The site considered here on MraZ, a transcriptional regulator from Bacillota, mixes aromatic and aliphatic side chains with charged ones, many of them in loops. A binder has to fit this uneven surface while offsetting the cost of stripping water from any polar groups it covers. Changes to a 65-residue, three-helix minibinder are tried in turn, each on the best design so far and judged against it. All structures and shifts in binding described here are computed, and none is measured.

Target sequence: MFMGEFNHTIDVKGRLIIPSRFREELGQEFVMTKGLDGCLFVFPQNEWESFQGKLKTLPLINKDARKFSRFFMAGAAPCEMDKQGRTLIPATLREFAQMKKEVVLTGMADRIEIWSKEKWIENNSYEDMDDIAASMQELGLSI

Starting binder: SESEELSRSGFRILSERIEEYFARESLSPEDVETLRALIDLMGVSASFRAAAAILRERLEERLNQ

Predicted complex (target, then binder):
């Protein structure tokens, strides 16, 4: 189970130190892909397989369902940790997440999320009750 | 941005499928497994995590009948 918030930086080669608390559960080989809200998702191999299984439940005859699944699948890259606990964030994923130097890693139980510092600050306001009500109304759900 | 637009389109699909399952008169074990997976996908976004929790509670209420 991944938990916590960690502030780090990306080096000039695009490498990031994985917090030591995350390393055992993440494993030496893992998957990084595009995340929602402009972050990156990082999955242990077993959790990546579980996530793919959930994506397979979407009705692929629907064009929007295909786009949603393709968003995660086409962006996915196999990654690994080096001896110093660093991983290379692929350049295409760094561009997608608008990463500069400062990043935030957050534990989200089954996955790690990596945010640019700027995006993290921008998205901190989404958890108040008014934002929840707006989200439910947008989805056609009554409160 | 493309990520935000894709997120909204995808969650609209998830919402439609979820309500379709809840509208059924009965849910097979496979239906329940699929519905749980759809609700879990909704919860991967911070924007809809609370909505996913509410839907999960609604499913449990349904299953206790």
């Amino acid at each position: 189970m991944f938990m916590g918030e960690f502030n780090h930086t990306i080096d000039v080669k695009g490498r990031l130190i994985i917090p030591s608390r995350f390393r055992e559960e993440l494993g030496q080989e893992f998957v990084m892909t595009k995340g929602l809200d402009g972050c990156l998702f990082v999955f242990p191999q077993n959790e990546w397989e579980s996530f793919q299984g959930k994506l397979k439940t979407l009705p692929l005859i629907n064009k929007d369902a295909r786009k949603f699944s393709r968003f995660f699948m086409a962006g996915a890259a196999p990654c690994e940790m080096d001896k110093q606990g660093r991983t290379l964030i692929p350049a295409t994923l760094r561009e997608f997440a608008q990463m500069k130097k400062e990043v935030v890693l957050t534990g989200m139980a089954d996955r790690i999320e990596i945010w640019s510092k700027e995006k993290w600050i921008e998205n901190n306001s989404y958890e108040d009750m008014d934002d929840i009500a707006a989200s439910m109304q947008e989805l056609g759900l009554s409160i | 941005s493309e990520s935000e637009e894709l997120s909204r389109s995808g969650f609209r699909i998830l919402s439609e499928r979820i309500e379709e399952y809840f509208a059924r008169e009965s849910l097979s074990p496979e239906d329940v497994e699929t519905l749980r997976a759809l609700i879990d996908l909704m919860g991967v976004s911070a924007s809809f995590r609370a909505a996913a929790a509410i839907l999960r509670e609604r499913l449990e209420e349904r299953l206790n009948q």

## Trial 1: V44L and F48Y

The binder receives V44L in helix 2 and F48Y in the following loop. The starting design cannot be placed reliably on the target, so the old residues have no assignable contacts. Predicted binding is stronger, and both changes are kept. L44 rests against target F41 and F51, and Y48 against target S135 and L139. Leucine's longer reach may help seat the binder, but the two contributions cannot be separated.

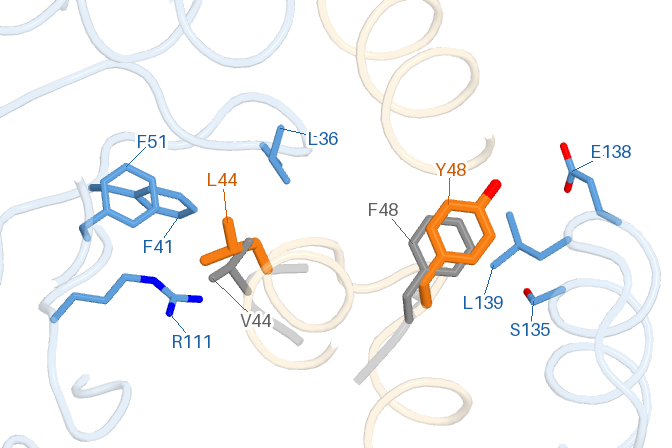
V44L and F48Y, with old side chains in gray, new ones in orange, and target residues including F41, F51, S135 and L139 in blue. Only one of the repeated predictions is pictured each time, with dashes for its possible hydrogen bonds; the text goes by what most predictions agree on, which may be fewer bonds.

## Trial 2: F11Y

F11Y adds a hydroxyl to a helix 1 ring that lies against target L36 and L139. Predicted binding is essentially unchanged, so F11 stays. Tyrosine keeps both contacts, which suggests that the shared ring is what matters. Elsewhere, binder S9 loses its hydrogen bond to target D64.

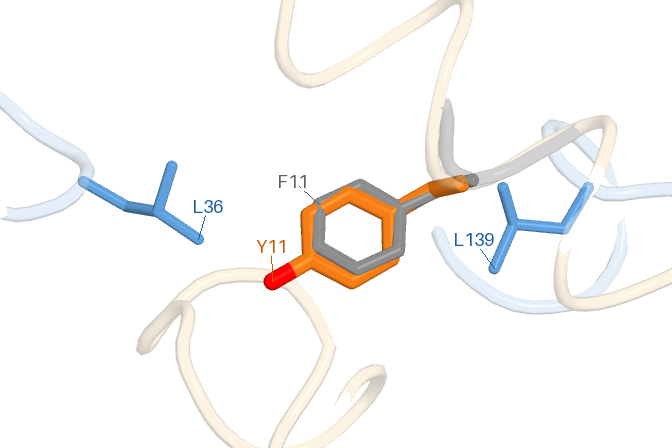
F11Y beside target L36 and L139.

## Trial 3: S9A

In helix 1, S9A removes the hydroxyl that hydrogen-bonds to target D64. The calculation favors the change, and it is carried forward. Alanine now packs against D64. The hydrogen bond may have been worth little in competition with water, and alanine generally stabilizes a helix better than serine.

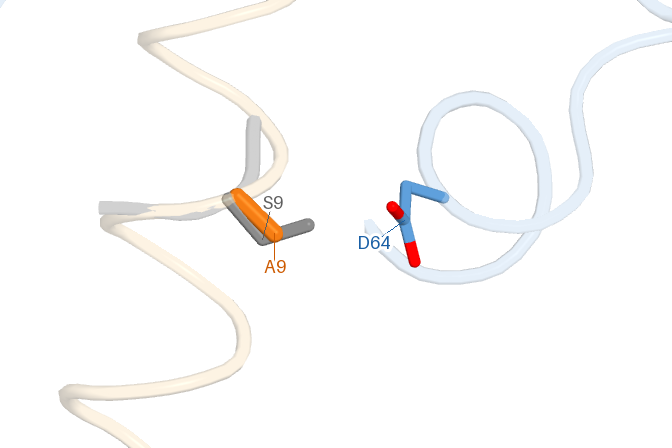
S9A beside target D64.

## Trial 4: A46H

A46H alters a binder loop residue whose backbone hydrogen-bonds to target D37. The calculation finds little difference, and A46 is retained. Histidine preserves that bond, adds one to target E113 and contacts target W115 and W120, while binder L44 reaches target L36. The cost of desolvating histidine may cancel these gains.

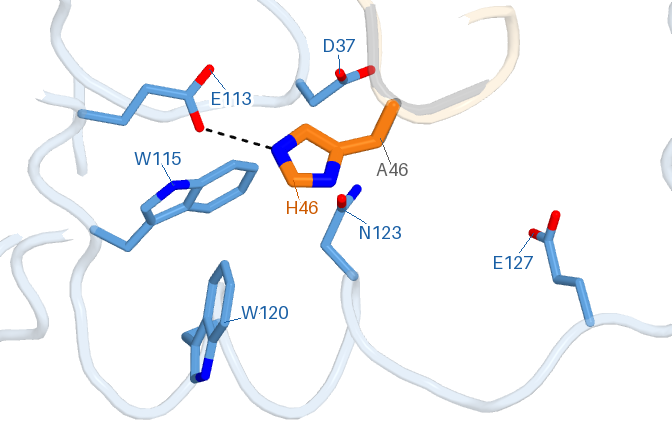
A46H with target residues including D37, E113, W115 and W120.

## Trial 5: L41I

L41I moves the branch point of a helix 2 side chain that contacts target F51, K54, L55 and L58. The change is predicted to impair binding and is dropped. Isoleucine keeps K54 and L58 and gains F68, but loses F51 and L55. Binder S3 and A37 pick up target F96 and T57, respectively. Since the two isomers are similarly hydrophobic, shape probably explains the preference for leucine.

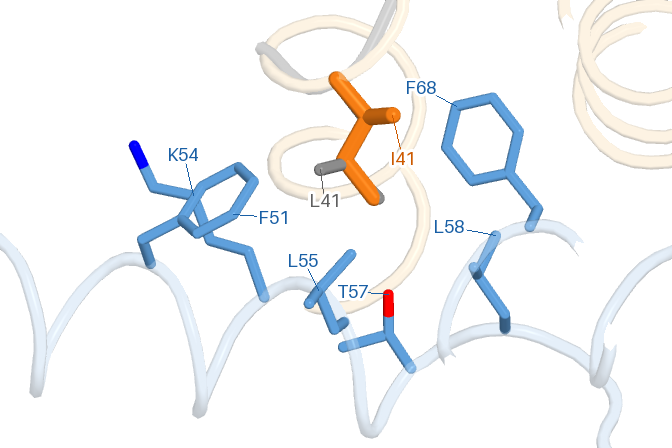
L41I among target F51, K54, L55, T57, L58 and F68.

## Trial 6: S3T

S3T adds a methyl group early in helix 1, where serine only grazes target F71 and F96. Binding is predicted to improve, and T3 is adopted. Threonine makes just a marginal contact with F71, so the contacts do not explain the gain.

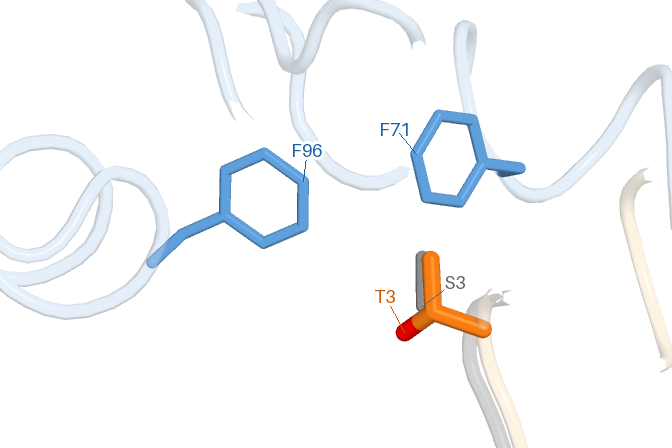
S3T near target F71 and F96.

## Trial 7: A50G

A50G removes the helix 3 methyl group that sits against target I132. Predicted binding holds steady, and A50 remains. Glycine skims target E127 and I132, while binder I54 settles against I132 and binder L55 against target M136. These neighbors may make up for the missing methyl.

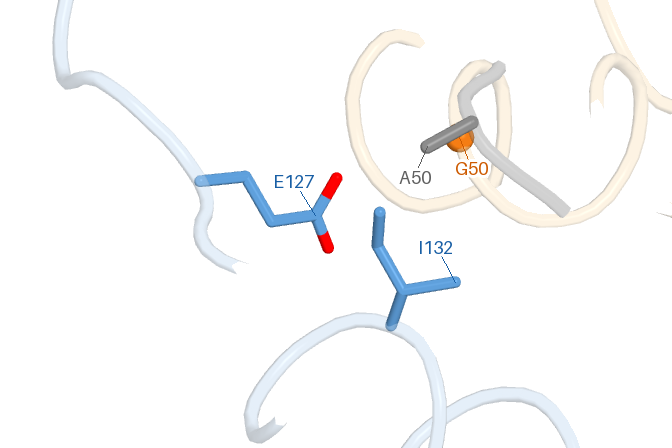
A50G near target E127 and I132.

## Trial 8: L44W

L44W puts an indole in place of the helix 2 leucine that contacts target F41 and F51. Predicted binding is much weaker, and the change is discarded. The binder no longer has a dependable modelled position. Tryptophan is probably too bulky for the space beside these rings, although no specific clash can be established.

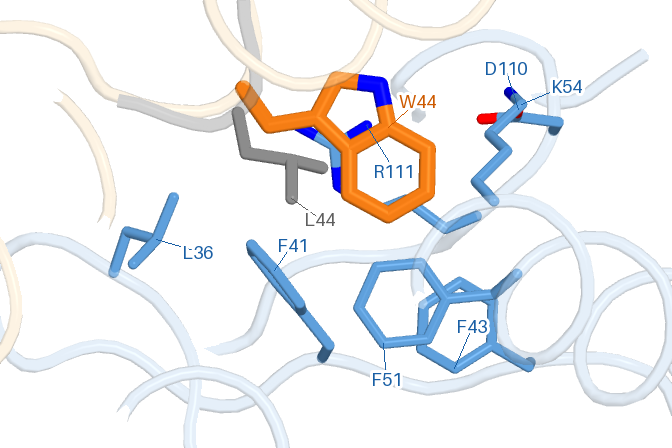
L44W with target residues including F41, F43 and F51.

## Trial 9: S45A

S45A changes a binder loop serine in faint contact with target L36 and D37. The calculation is indifferent, so serine stays. Alanine lies more closely against L36, but this small nonpolar gain may only balance the loss of a polar group near D37.

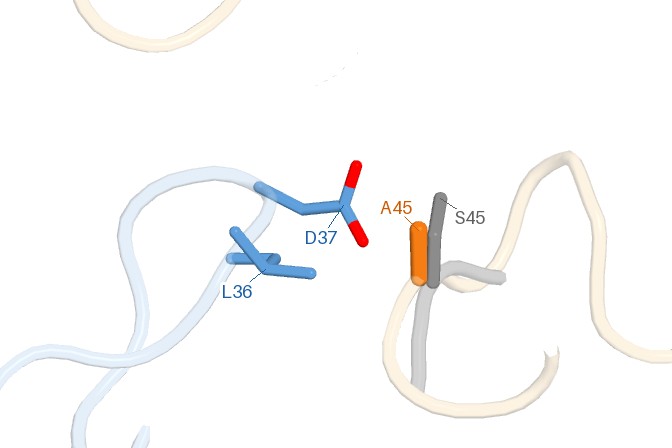
S45A beside target L36 and D37.

## Trial 10: L44E

L44E introduces a carboxylate where the helix 2 leucine meets target F41 and F51. It is strongly disfavored by the calculation, and L44 is kept. No reliable binding arrangement emerges. A likely reason is the cost of burying a charge against nonpolar rings while giving up leucine's packing.

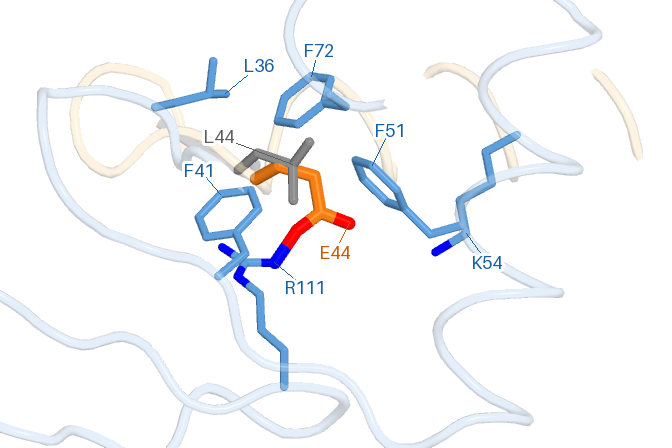
L44E with target residues including F41, F51, F72 and R111.

## Trial 11: R49L

R49L replaces a helix 3 arginine that leans on target M108 and lies near the like charge of target R111. Predicted binding is about the same, and R49 remains. Leucine preserves the M108 contact without the charge, suggesting that any repulsion is minor or that its relief is offset by another loss.

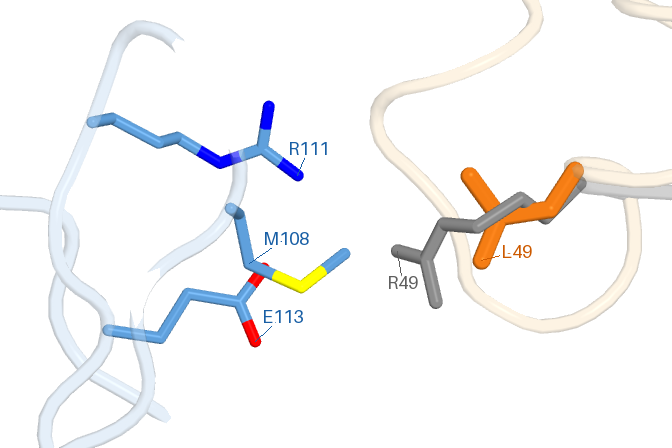
R49L near target M108, R111 and E113.

## Trial 12: Y48W

Y48W enlarges the binder loop aromatic that rests on target S135 and L139. Predicted binding strengthens, and W48 enters the best design so far. In this model, tryptophan itself only brushes target L36. Binder L6 gains target F68 and binder S45 gains L36, whereas binder F11 loses L36. Target L139 loses its contact with binder M42 and its backbone hydrogen bond with binder S15. The benefit may come from a wider readjustment, but these mixed contacts offer no clear explanation.

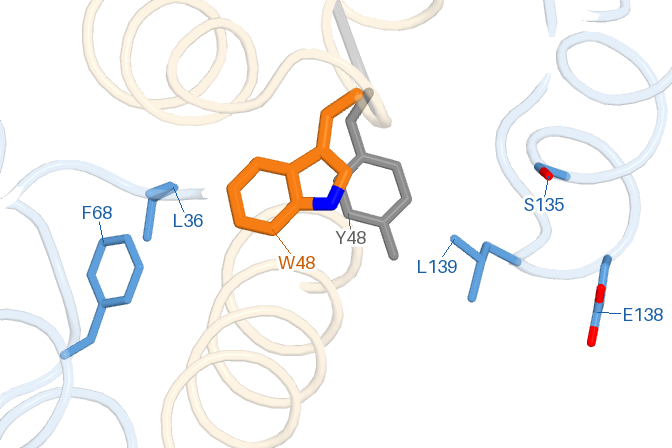
Y48W with target residues including L36, S135 and L139.

## Trial 13: I54Y

I54Y places a ring in helix 3, where isoleucine lightly touches target M136 and I143. There is no appreciable shift in predicted binding, and the change is not kept. Tyrosine packs against M136, and binder W48 against target S135. Closer contact at this position appears to add little.

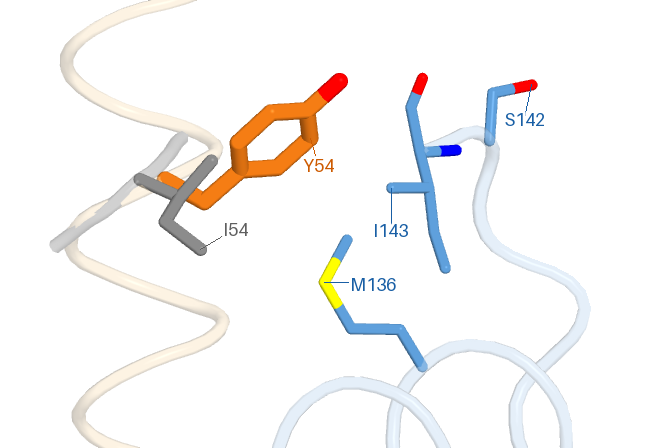
I54Y near target M136, S142 and I143.

## Trial 14: T3L and L44E

T3L in helix 1 is combined with L44E in helix 2. Beforehand, T3 grazes target D37 and F96, and L44 contacts target F41, F51 and F72. The pair is predicted to impair binding, and neither change is kept. L3 packs against target L36, F71 and F96, while binder L6 loses target F68. E44 stays against F41 and F51 and forms a salt bridge and a backbone hydrogen bond with target R111. Given trial 10, glutamate is the likely liability even with a charged partner, but the effect of T3L alone is unknown.

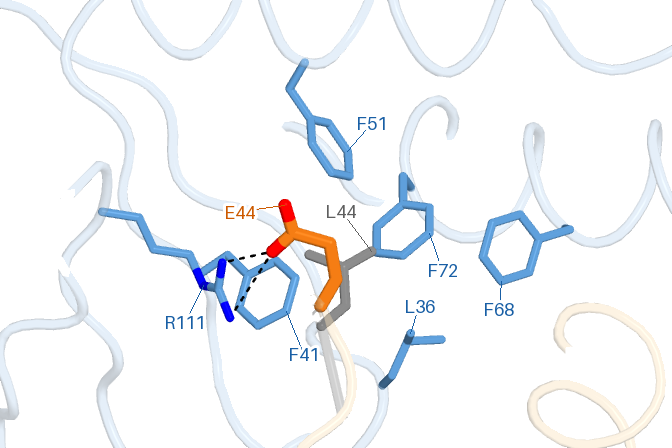
L44E with target residues including F41, F51, F68, F72 and R111.

## Trial 15: R49F

R49F replaces the helix 3 arginine, which now forms a salt bridge with target E113 while still touching target M108 near R111. Predicted binding is weaker, so arginine stays. Phenylalanine keeps only M108, and binder L6 loses target F68. Binder F11 regains target L36, and binder S15 and E19 hydrogen-bond to the backbone of target L139 and S142, respectively. The lost salt bridge may matter, but leucine was tolerated in an earlier design that lacked it, so the ring's bulk could also be responsible.

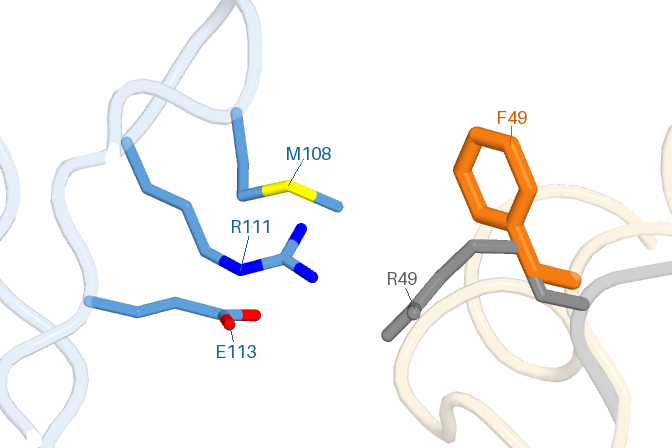
R49F near target M108, R111 and E113.

## Trial 16: S7A

S7A removes a hydroxyl from a helix 1 residue that just reaches target L36. The change is favored by the calculation and is kept. Alanine's contact is equally slight. Binder T3 now packs against target F71, binder F11 trades target L139 for L36, and binder S15 recovers its hydrogen bond to the L139 backbone. A more stable or better seated helix is a plausible cause.

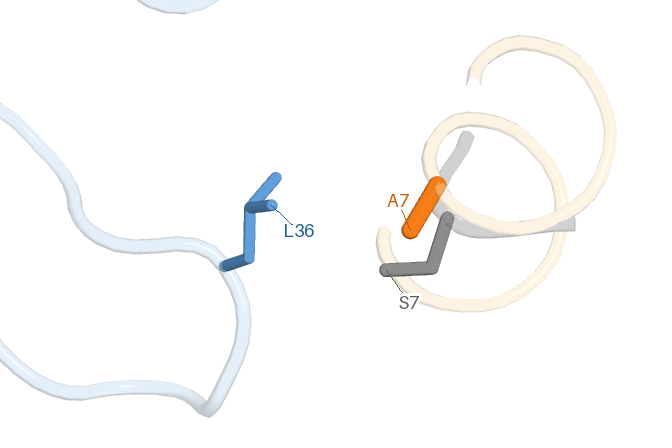
S7A beside target L36.

## The resulting design

The best design overall carries S3T, S7A, S9A, V44L and F48W, the last by way of tyrosine. Its predicted binding is far stronger than that of the starting design, and its interface is modelled with confidence.

Final binder: SETEELARAGFRILSERIEEYFARESLSPEDVETLRALIDLMGLSASWRAAAAILRERLEERLNQ

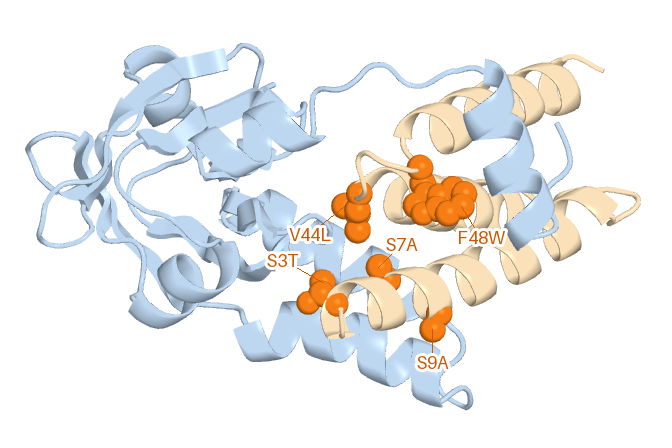
The whole final complex, with the target in pale blue, the binder in pale orange and side chains that differ from the start as orange spheres.

The predictions favor a nonpolar core of well-fitted aliphatic side chains on binder helix 2. Leucine at position 44 meets target F41, F51 and F72, and leucine at 41 meets target F51, K54, L55 and L58. Helix 1 extends this surface through binder L6, F11 and I13. It does better with alanine than serine at 7 and 9, and with threonine at 3. Tryptophan is preferred to tyrosine at loop position 48, and in the final model it lies against target S135 and L139.

Around this core, binder R8, D40 and R49 form modelled salt bridges with target E138, K54 and E113, respectively, although only R49 was varied. The calculations argue against tryptophan or glutamate at binder position 44, isoleucine at 41 and phenylalanine at 49. Added contacts at 45, 46 and 54 bring no predicted gain, so a well-shaped core, and probably a stable first helix, appear to count for more than simply touching more of the target.